# Mutating a minibinder against Bgt-51729

The starting design is a 67-residue minibinder with three helices, and it has no reliably predicted position on its target, Bgt-51729 from the powdery mildew fungus Blumeria graminis.

Target sequence: MKFLGAASTGAITSLLLLVPAALGTQVYTCYRSQPLSKALIDDLARYATADQVYENDPGYGDRQVHKTHRFSKNKDATGSVDYLIQIVGPQNTIMVFEYSSHSWLECPLS

Starting design: QLDRDLRRLERNPEAVREIYRELVEAYRRFLQEREARGDDSDEARRLDEEFEEAIRYFQMRVRQQQQ

Predicted starting complex, target first:
Amino acid sequence: MKFLGAASTGAITSLLLLVPAALGTQVYTCYRSQPLSKALIDDLARYATADQVYENDPGYGDRQVHKTHRFSKNKDATGSVDYLIQIVGPQNTIMVFEYSSHSWLECPLS
Amino acid sequence: QLDRDLRRLERNPEAVREIYRELVEAYRRFLQEREARGDDSDEARRLDEEFEEAIRYFQMRVRQQQQ
């Protein structure tokens, strides 16, 4: 099934997600959790270290990942969900990922 | 014909970002509904894989446009 049909259905939902960002509130929108506030992520990023950058991390070899921090959140019926914070590039940009069934998926900041 | 349409969308950065945002929200909704129903069918697993693959593709495309 192609996603173009789903894209038109989701356009209204995407606009609703943008309203908080337009008001100056920034959150990382992950897939299996409540949105994660930028303040929380900034605090957690302070724990990032250079000795936990691995080949299986998203963007390895493609982006310069300086440091990472990993944490988990409990879920009721499905156990825990893993998260990855990366500090990347010359401006030390923060990226947040949530581990899905098969890979790390980026949690966009909006 | 569809490949041509996708290539046109890929050359329009605003359309790519908009589709990406829509895809993320659709996947979040899919996951919430699947969890609420306890749906572990082959169809649900296959759709999950399709969502993940599509999200990875558009995440890559959005990143390429930010260079």
């Amino acid at each position: 099934m192609k996603f173009l049909g789903a894209a038109s259905t989701g356009a209204i939902t995407s606009l609703l997600l943008l309203v908080p960002a337009a008001l100056g509130t920034q959150v990382y929108t992950c897939y299996r959790s409540q949105p994660l506030s930028k303040a929380l992520i900034d605090d957690l990023a302070r724990y990032a270290t250079a000795d936990q950058v691995y080949e299986n991390d998203p963007g390895y070899g493609d982006r310069q990942v300086h440091k990472t921090h990993r944490f988990s959140k409990n879920k009721d019926a499905t156990g825990s969900v893993d998260y990855l914070i990366q500090i990347v590039g010359p401006q030390n940009t923060i990226m947040v990922f949530e581990y899905s069934s098969h890979s790390w998926l980026e949690c966009p900041l909006s | 014909q569809l490949d041509r349409d996708l290539r046109r969308l890929e050359r329009n950065p605003e359309a790519v970002r908009e589709i990406y945002r829509e895809l993320v929200e659709a996947y979040r909704r899919f996951l919430q509904e699947r969890e609420a129903r306890g749906d572990d069918s082959d169809e649900a697993r296959r759709l999950d894989e399709e969502f993940e693959e599509a999200i990875r593709y558009f995440q890559m495309r959005v990143r390429q446009q930010q260079q």

All structures and binding outcomes here are computational estimates, and none has been measured. Each step mutates the best binder so far, called the template.

## Step 1: E49R and E50R

E49R with E50R is likely to benefit binding relative to the starting design. Both acidic residues in helix 3 become basic, making the binder considerably more positive. Neither arginine touches the target consistently, so direct contacts do not explain the gain. This variant becomes the template.

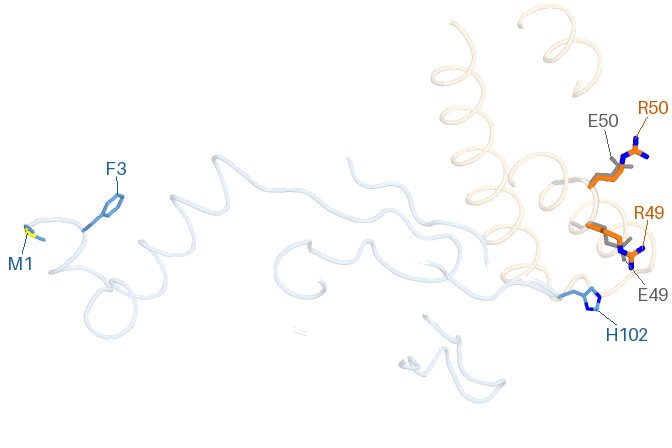
E49R and E50R near target Met1, Phe3 and His102, with old side chains gray, new ones orange and target residues blue. Dashes in these pictures mark polar contacts in a single prediction; a bond that most other predictions lack is treated as absent in the text.

## Step 2: I19L and E53Q

Following I19L and E53Q, the binder is predicted to bind much less tightly. Neither Ile19 in helix 2 nor Glu53 in helix 3 has a lasting target contact, yet the variant cannot be placed reliably. The cause is unclear, and the template stands.

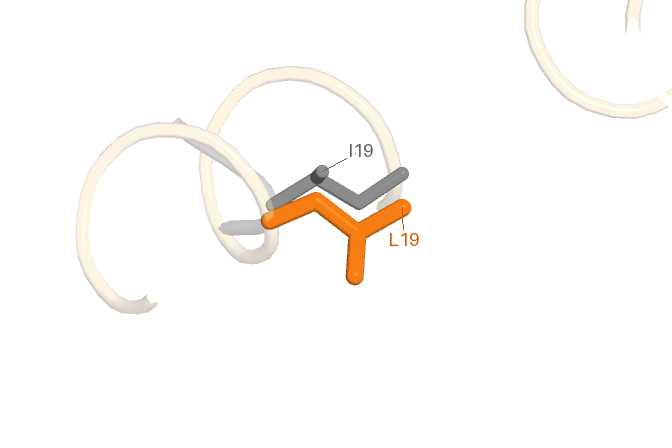
I19L overlaid on the template's pose, with no target residue close enough to draw.

## Step 3: D5L, R17S and F51Y

Predicted affinity for the D5L, R17S and F51Y variant rises sharply. The mutations fall in helices 1, 2 and 3, respectively, and none of these positions engages the target steadily before or after. An indirect effect on folding or orientation is possible. All three are carried forward.

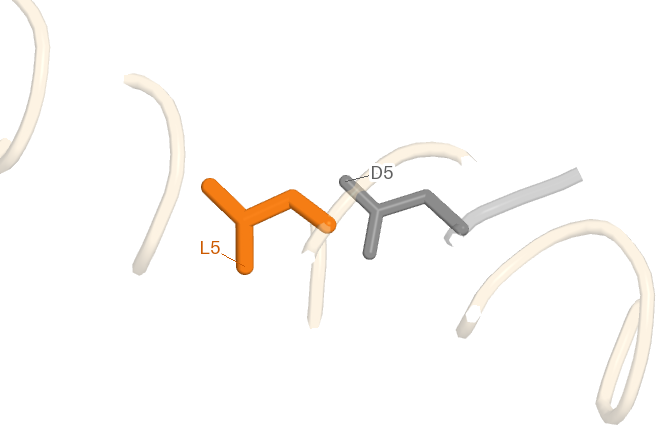
D5L, with the old binder overlaid on the new pose and no target residue close enough to draw.

## Step 4: R28W and E35D

R28W with E35D is likely to be very detrimental to binding. In helix 2 of the template, Arg28 rests against target Thr29 and Tyr31 and hydrogen-bonds to the backbone of target Cys30 and Ser33. Binder Glu35 forms a salt bridge with target Lys75, close to the like-charged target Asp76.

The variant has no dependable pose. Tryptophan probably cannot reproduce arginine's hydrogen bonds, and the shorter aspartate may not reach the lysine. Both are discarded.

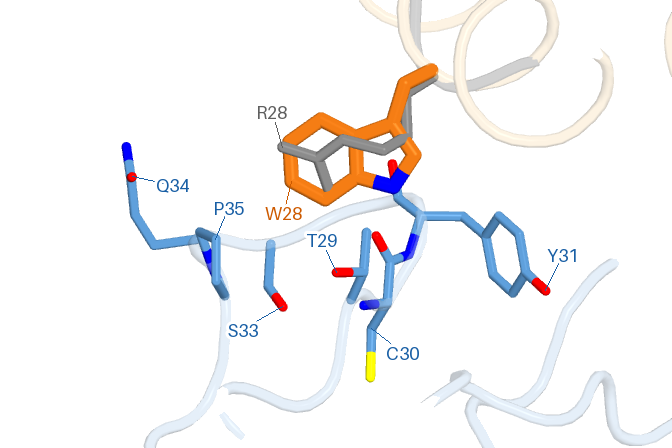
R28W overlaid on the template's pose, near target Thr29, Cys30, Tyr31 and Ser33.

## Step 5: Y20F and Y27G

Following Y20F and Y27G, the binder is expected to bind much more tightly. Both sit in helix 2. Tyr20 lies against target Pro108, while Phe20, lacking the hydroxyl, also reaches target Glu106. Tyr27 covers target Tyr31 and Leu105, whereas Gly27 only grazes Tyr31.

The binder also shifts. Its Arg21 meets target Pro108 and Ser110, and its Val24 moves from target Tyr31 to Thr29. The Glu35 salt bridge disappears, as does the packing of binder Glu52 against target Ser100. Removing a bulky ring may let the helices settle more favorably, although neither mutation can be credited alone. This is the new template.

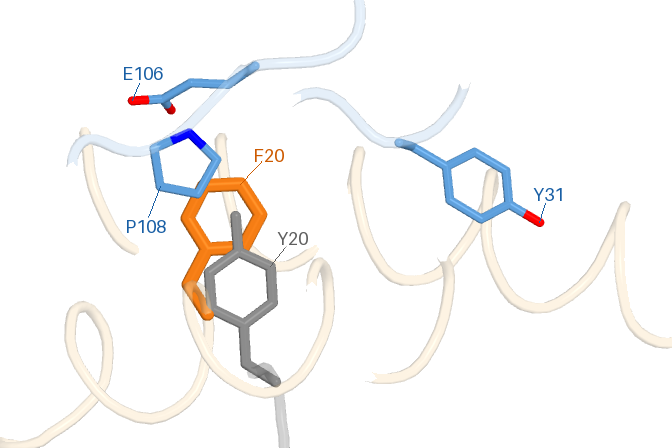
Y20F beside target Tyr31, Glu106 and Pro108.

## Step 6: D48F and E52V

Predicted affinity for the D48F and E52V variant falls steeply. Both original helix 3 acids form salt bridges with target Arg32. Asp48 also hydrogen-bonds to target Tyr31, while Glu52 hydrogen-bonds to target Ser100 and Ser101 and lies against Tyr31 and Leu105. Hydrophobic replacements cannot supply these polar interactions, which plausibly explains why no clear pose remains. The template is retained.

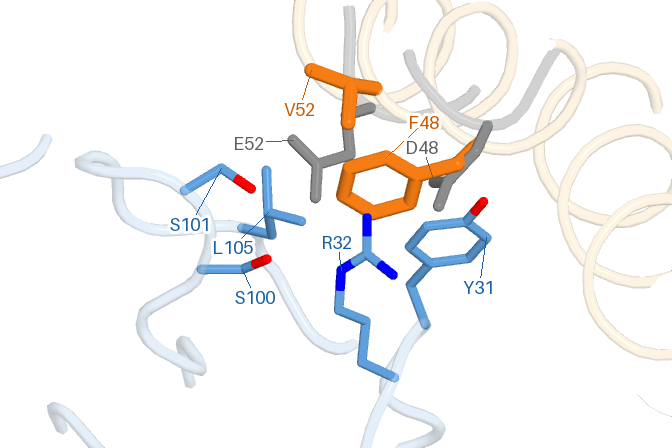
E52V and D48F overlaid on the template's pose, near target Tyr31, Arg32, Ser100 and Ser101.

## Step 7: V24T, R56K and Q59K

V24T, R56K and Q59K together are likely to harm binding severely. Val24 nestles against target Thr29 and Pro108. In helix 3, Arg56 hydrogen-bonds to target Ser103, Gln59 hydrogen-bonds to the backbone of target Trp104 and Glu106, and both lean on target Leu105.

The variant's placement is uncertain, and it is dropped. Threonine adds polarity to a packing site. Lysine lacks arginine's broad bonding group and, unlike glutamine, cannot both donate and accept hydrogen bonds. Any of these changes could matter.

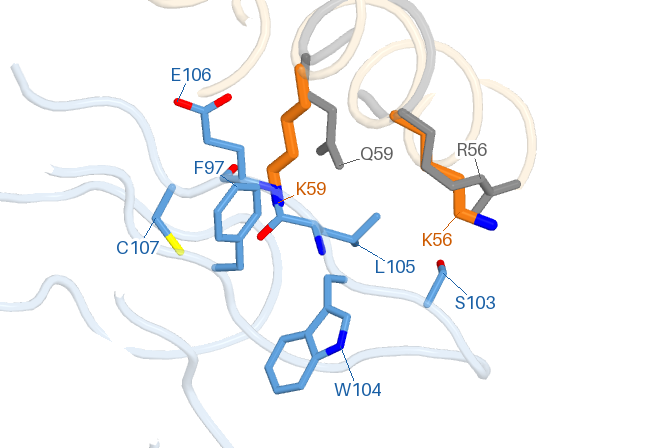
Q59K and R56K overlaid on the template's pose, near target Ser103, Trp104, Leu105 and Glu106.

## Step 8: G27S and Q67V

Following G27S and Q67V, the binder is predicted to bind far more weakly. Gly27 skims target Tyr31, and Gln67, in the binder's terminal loop, touches target Gln64. The variant has no settled pose. Even serine may crowd position 27, though the terminal change could also be responsible. Neither is kept.

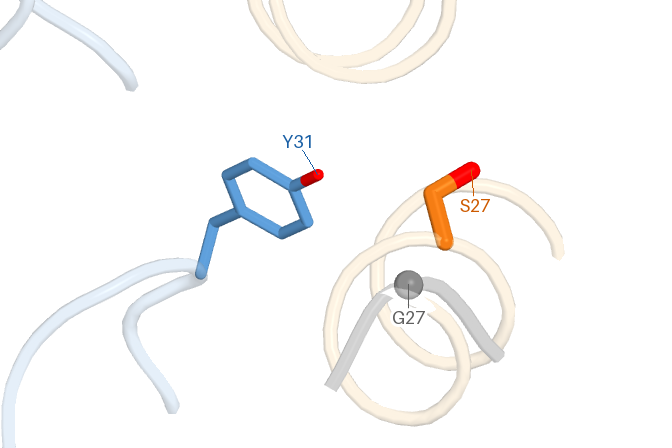
G27S overlaid on the template's pose, beside target Tyr31.

## Step 9: F20Y, V24I and E52Q

Predicted affinity for the F20Y, V24I and E52Q variant drops greatly, although it still docks. Tyr20 adds a hydrogen bond to the backbone of target Glu106, and Ile24 adds packing against target Tyr31. Gln52 preserves the hydrogen bonds to target Ser100 and Ser101 but loses the salt bridge with Arg32.

Elsewhere, binder Arg28 stops packing against target Cys30. Binder Arg63 leaves target Pro58 and Gly59 and approaches the target's own Arg63, a like charge. These electrostatic costs may outweigh the added contacts. The template is unchanged.

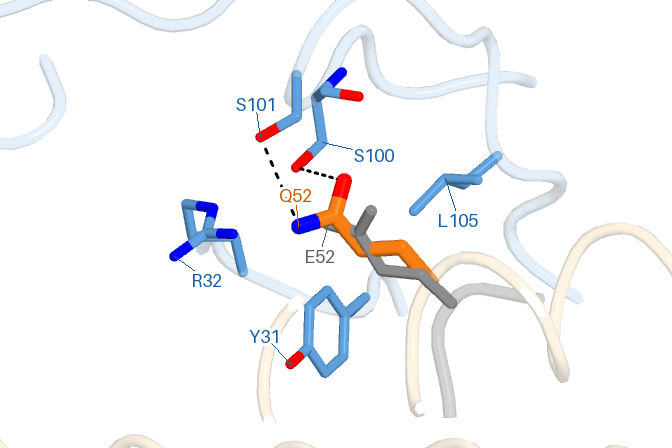
E52Q among target Tyr31, Arg32, Ser100, Ser101 and Leu105.

## Step 10: F20I, V24W and G27Y

Combining F20I, V24W and G27Y is likely to be highly unfavorable for binding. The mutations remove the ring lying on target Glu106 and Pro108, enlarge the side chain facing target Thr29, and restore tyrosine beside target Tyr31. Large rings on successive turns of helix 2 may prevent a close approach. No reliable pose emerges, and the set is rejected.

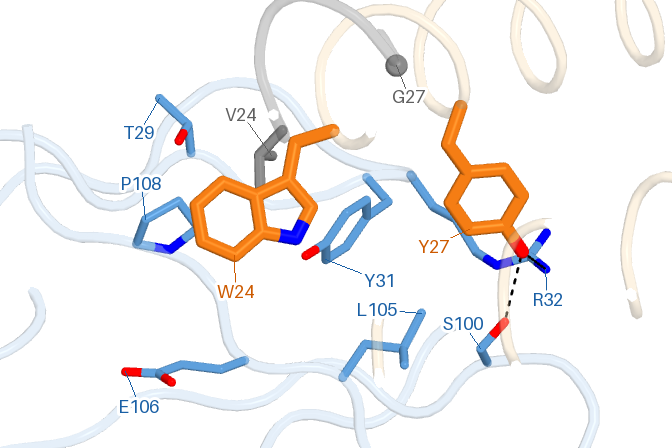
V24W and G27Y near target Thr29, Tyr31, Leu105 and Pro108.

## Step 11: F20H and I55V

Following F20H and I55V, the binder is expected to hold the target much less tightly. Histidine offers target Pro108 a smaller, more polar ring. Valine shortens Ile55, which sits in helix 3 against target Tyr31 and Leu105. Poorer hydrophobic packing at either site may explain the ill-defined pose. The template stays.

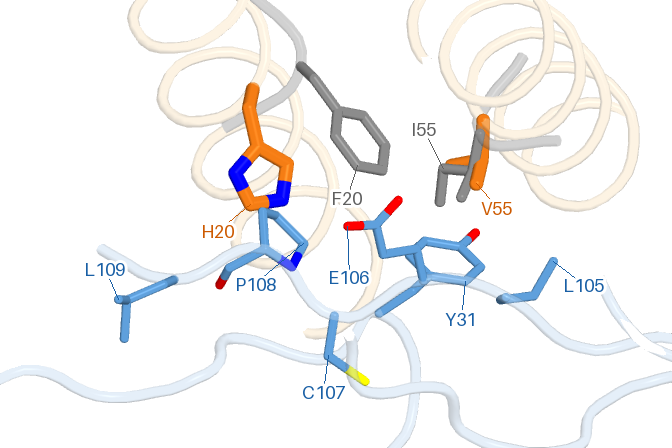
F20H and I55V overlaid on the template's pose, near target Tyr31, Leu105, Glu106 and Pro108.

## Step 12: F30Y and I55L

Predicted affinity for the F30Y and I55L variant goes down markedly. Phe30, in helix 2, only brushes target Tyr31, so its contacts say little about the added hydroxyl. Leucine matches isoleucine in size but branches differently, suggesting that shape may matter against target Tyr31 and Leu105. The variant docks unreliably and is set aside.

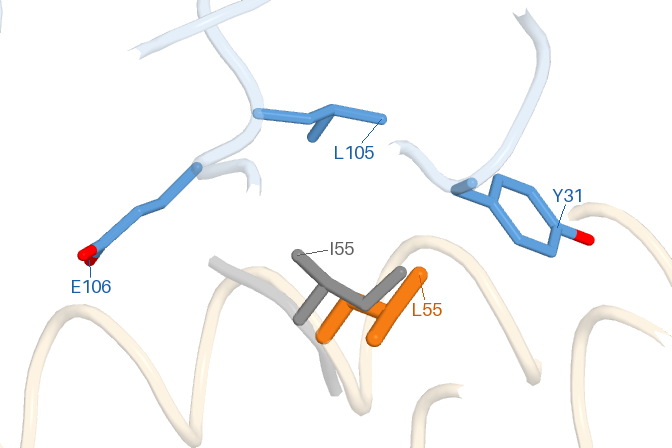
I55L overlaid on the template's pose, near target Tyr31, Leu105 and Glu106.

## Step 13: Q59V and R63S

Q59V with R63S is likely to weaken binding greatly. Valine's side chain cannot make the hydrogen bonds from Gln59 to the target backbone. Arg63, farther along helix 3, stretches over target Pro58 and Gly59 and hydrogen-bonds to target Gln86, a reach serine probably lacks. The predicted position becomes uncertain, and neither mutation is adopted.

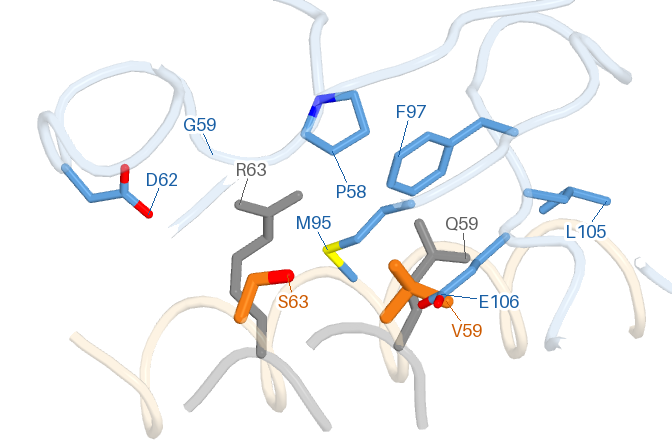
R63S and Q59V overlaid on the template's pose, near target Pro58, Gly59, Leu105 and Glu106.

## Step 14: F30Y, E52D and I55T

Following F30Y, E52D and I55T, the binder is predicted to bind much less well. Aspartate keeps the charge of Glu52 but may be too short to link target Arg32, Ser100 and Ser101. Threonine brings a hydroxyl to the hydrophobic contact with target Tyr31 and Leu105, and the role of Tyr30 remains unresolved. The variant lacks a clear pose and is discarded.

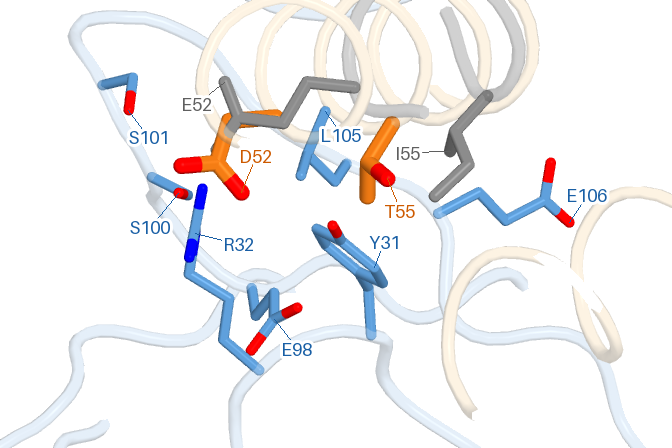
E52D and I55T overlaid on the template's pose, near target Tyr31, Arg32, Ser100, Ser101 and Leu105.

## Step 15: F20Y, E25R and F30L

Predicted affinity for the F20Y, E25R and F30L variant declines sharply. Within helix 2, Phe20 packs against the target, but Glu25 only skirts target Thr29 and Ser110, and Phe30 hardly meets target Tyr31. These contacts do not readily explain why the variant cannot be placed, and altered packing within the binder may contribute. The template holds.

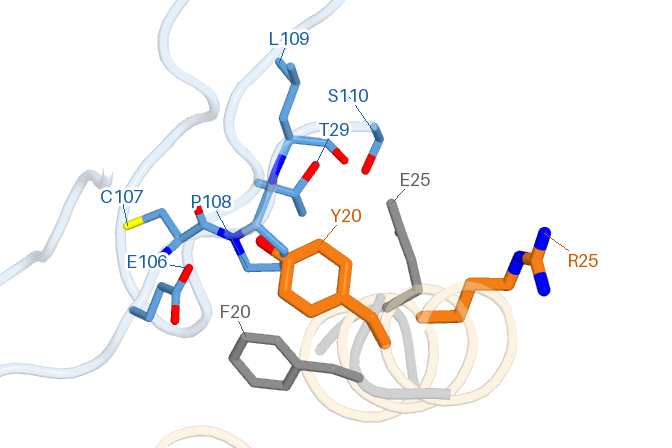
F20Y and E25R overlaid on the template's pose, near target Thr29, Glu106, Pro108 and Ser110.

## Step 16: V24W and L31W

V24W with L31W is likely to be detrimental to binding, though a pose is retained. Trp24 keeps valine's partners, adds target Cys30 and Tyr31, and hydrogen-bonds to the backbone of target Glu106. Binder Leu31, in helix 2, touches target Tyr31 and Arg32, whereas Trp31 touches only Arg32.

The backbones of binder Gly27 and Arg28 gain hydrogen bonds to target Tyr31, and binder Arg49 meets target His102. However, binder Phe20, Arg21 and Arg28 lose their packing against target Pro108, Ser110 and Cys30, respectively. Tryptophan can therefore fit at position 24, but the pair seems to displace useful contacts and is not kept.

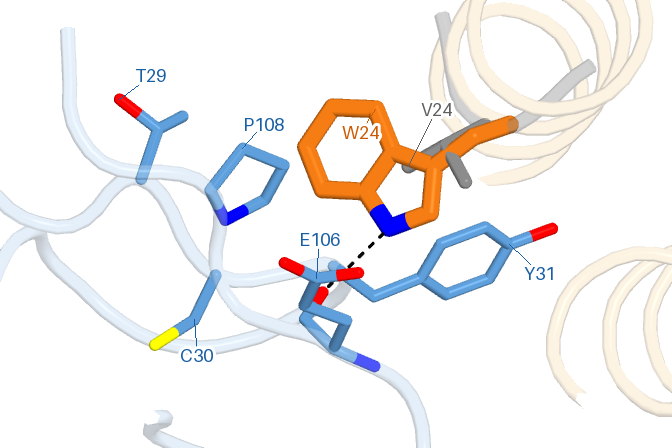
V24W, with the old binder overlaid on the new pose, near target Thr29, Cys30, Tyr31, Glu106 and Pro108.

## Step 17: F20Y, D48K and R63H

Following F20Y, D48K and R63H, the binder is expected to bind far less tightly. Lys48 would face target Arg32 with a like charge in place of a salt bridge. His63 may fall short of target Gln86, and Tyr20 again adds a hydroxyl near target Glu106. No dependable pose results, so the template remains.

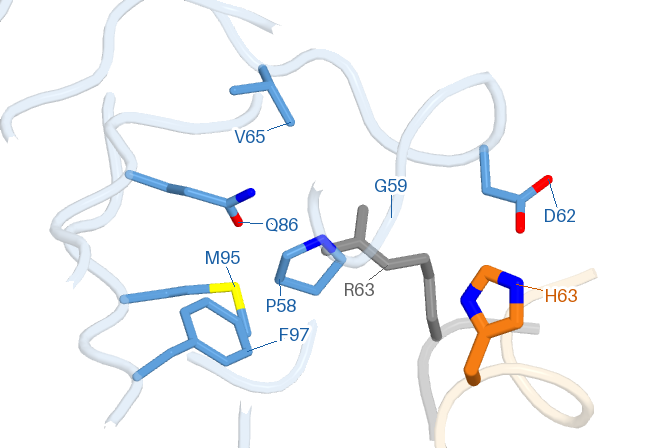
R63H near target Pro58, Gly59, Asp62 and Gln86.

## Step 18: R28F and E52R

Predicted affinity for the R28F and E52R variant falls heavily. Arg28 lies along target Cys30, Tyr31 and Pro35, and phenylalanine cannot replace its hydrogen bonds to the backbone of target Cys30 and Ser33. Arg52 would probably repel target Arg32. The variant has no well-defined position and is rejected.

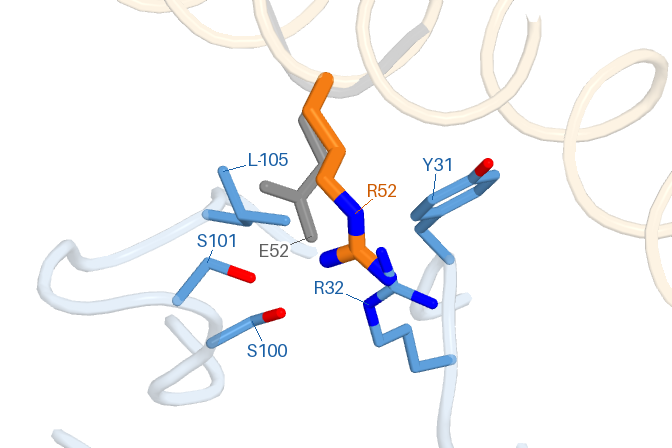
E52R overlaid on the template's pose, near target Tyr31, Arg32, Ser100 and Ser101.

## The resulting design

The best design is the template from step 5, carrying D5L, R17S, Y20F, Y27G, E49R, E50R and F51Y. It is predicted to bind far better than the starting design, through a confidently modelled interface.

Final design: QLDRLLRRLERNPEAVSEIFRELVEAGRRFLQEREARGDDSDEARRLDRRYEEAIRYFQMRVRQQQQ

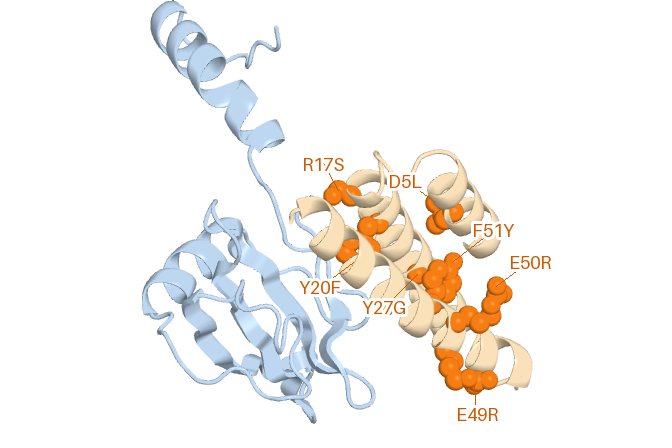
The final complex, with the target pale blue, the binder pale orange and side chains that differ from the start as orange spheres.

## What the target wants

The predictions favor hydrophobic packing surrounded by polar side chains of suitable reach. Because mutations always come in groups, each positional preference is an inference.

Target Tyr31 and Leu105 form the center. Binder Ile55 covers both, while binder Leu31 and Tyr51 add packing on Tyr31 and Gly27 leaves it room. Target Pro108 is best matched by binder Phe20 and a compact Val24, with Arg21 alongside.

Target Arg32 favors acids at binder positions 48 and 52, with glutamate at 52 also reaching target Ser100 and Ser101. Binder Arg28 and Gln59 supply hydrogen bonds to the target backbone, while binder Arg56 and Arg63 reach target Ser103 and Gln86.

The predictions argue against neutralizing or reversing the acids, shortening the long polar side chains, reshaping Ile55 or adding bulk along the contact face of helix 2. Even conservative replacements appear in poorly scoring variants, and extra contacts bring no predicted gain when established ones are lost with them.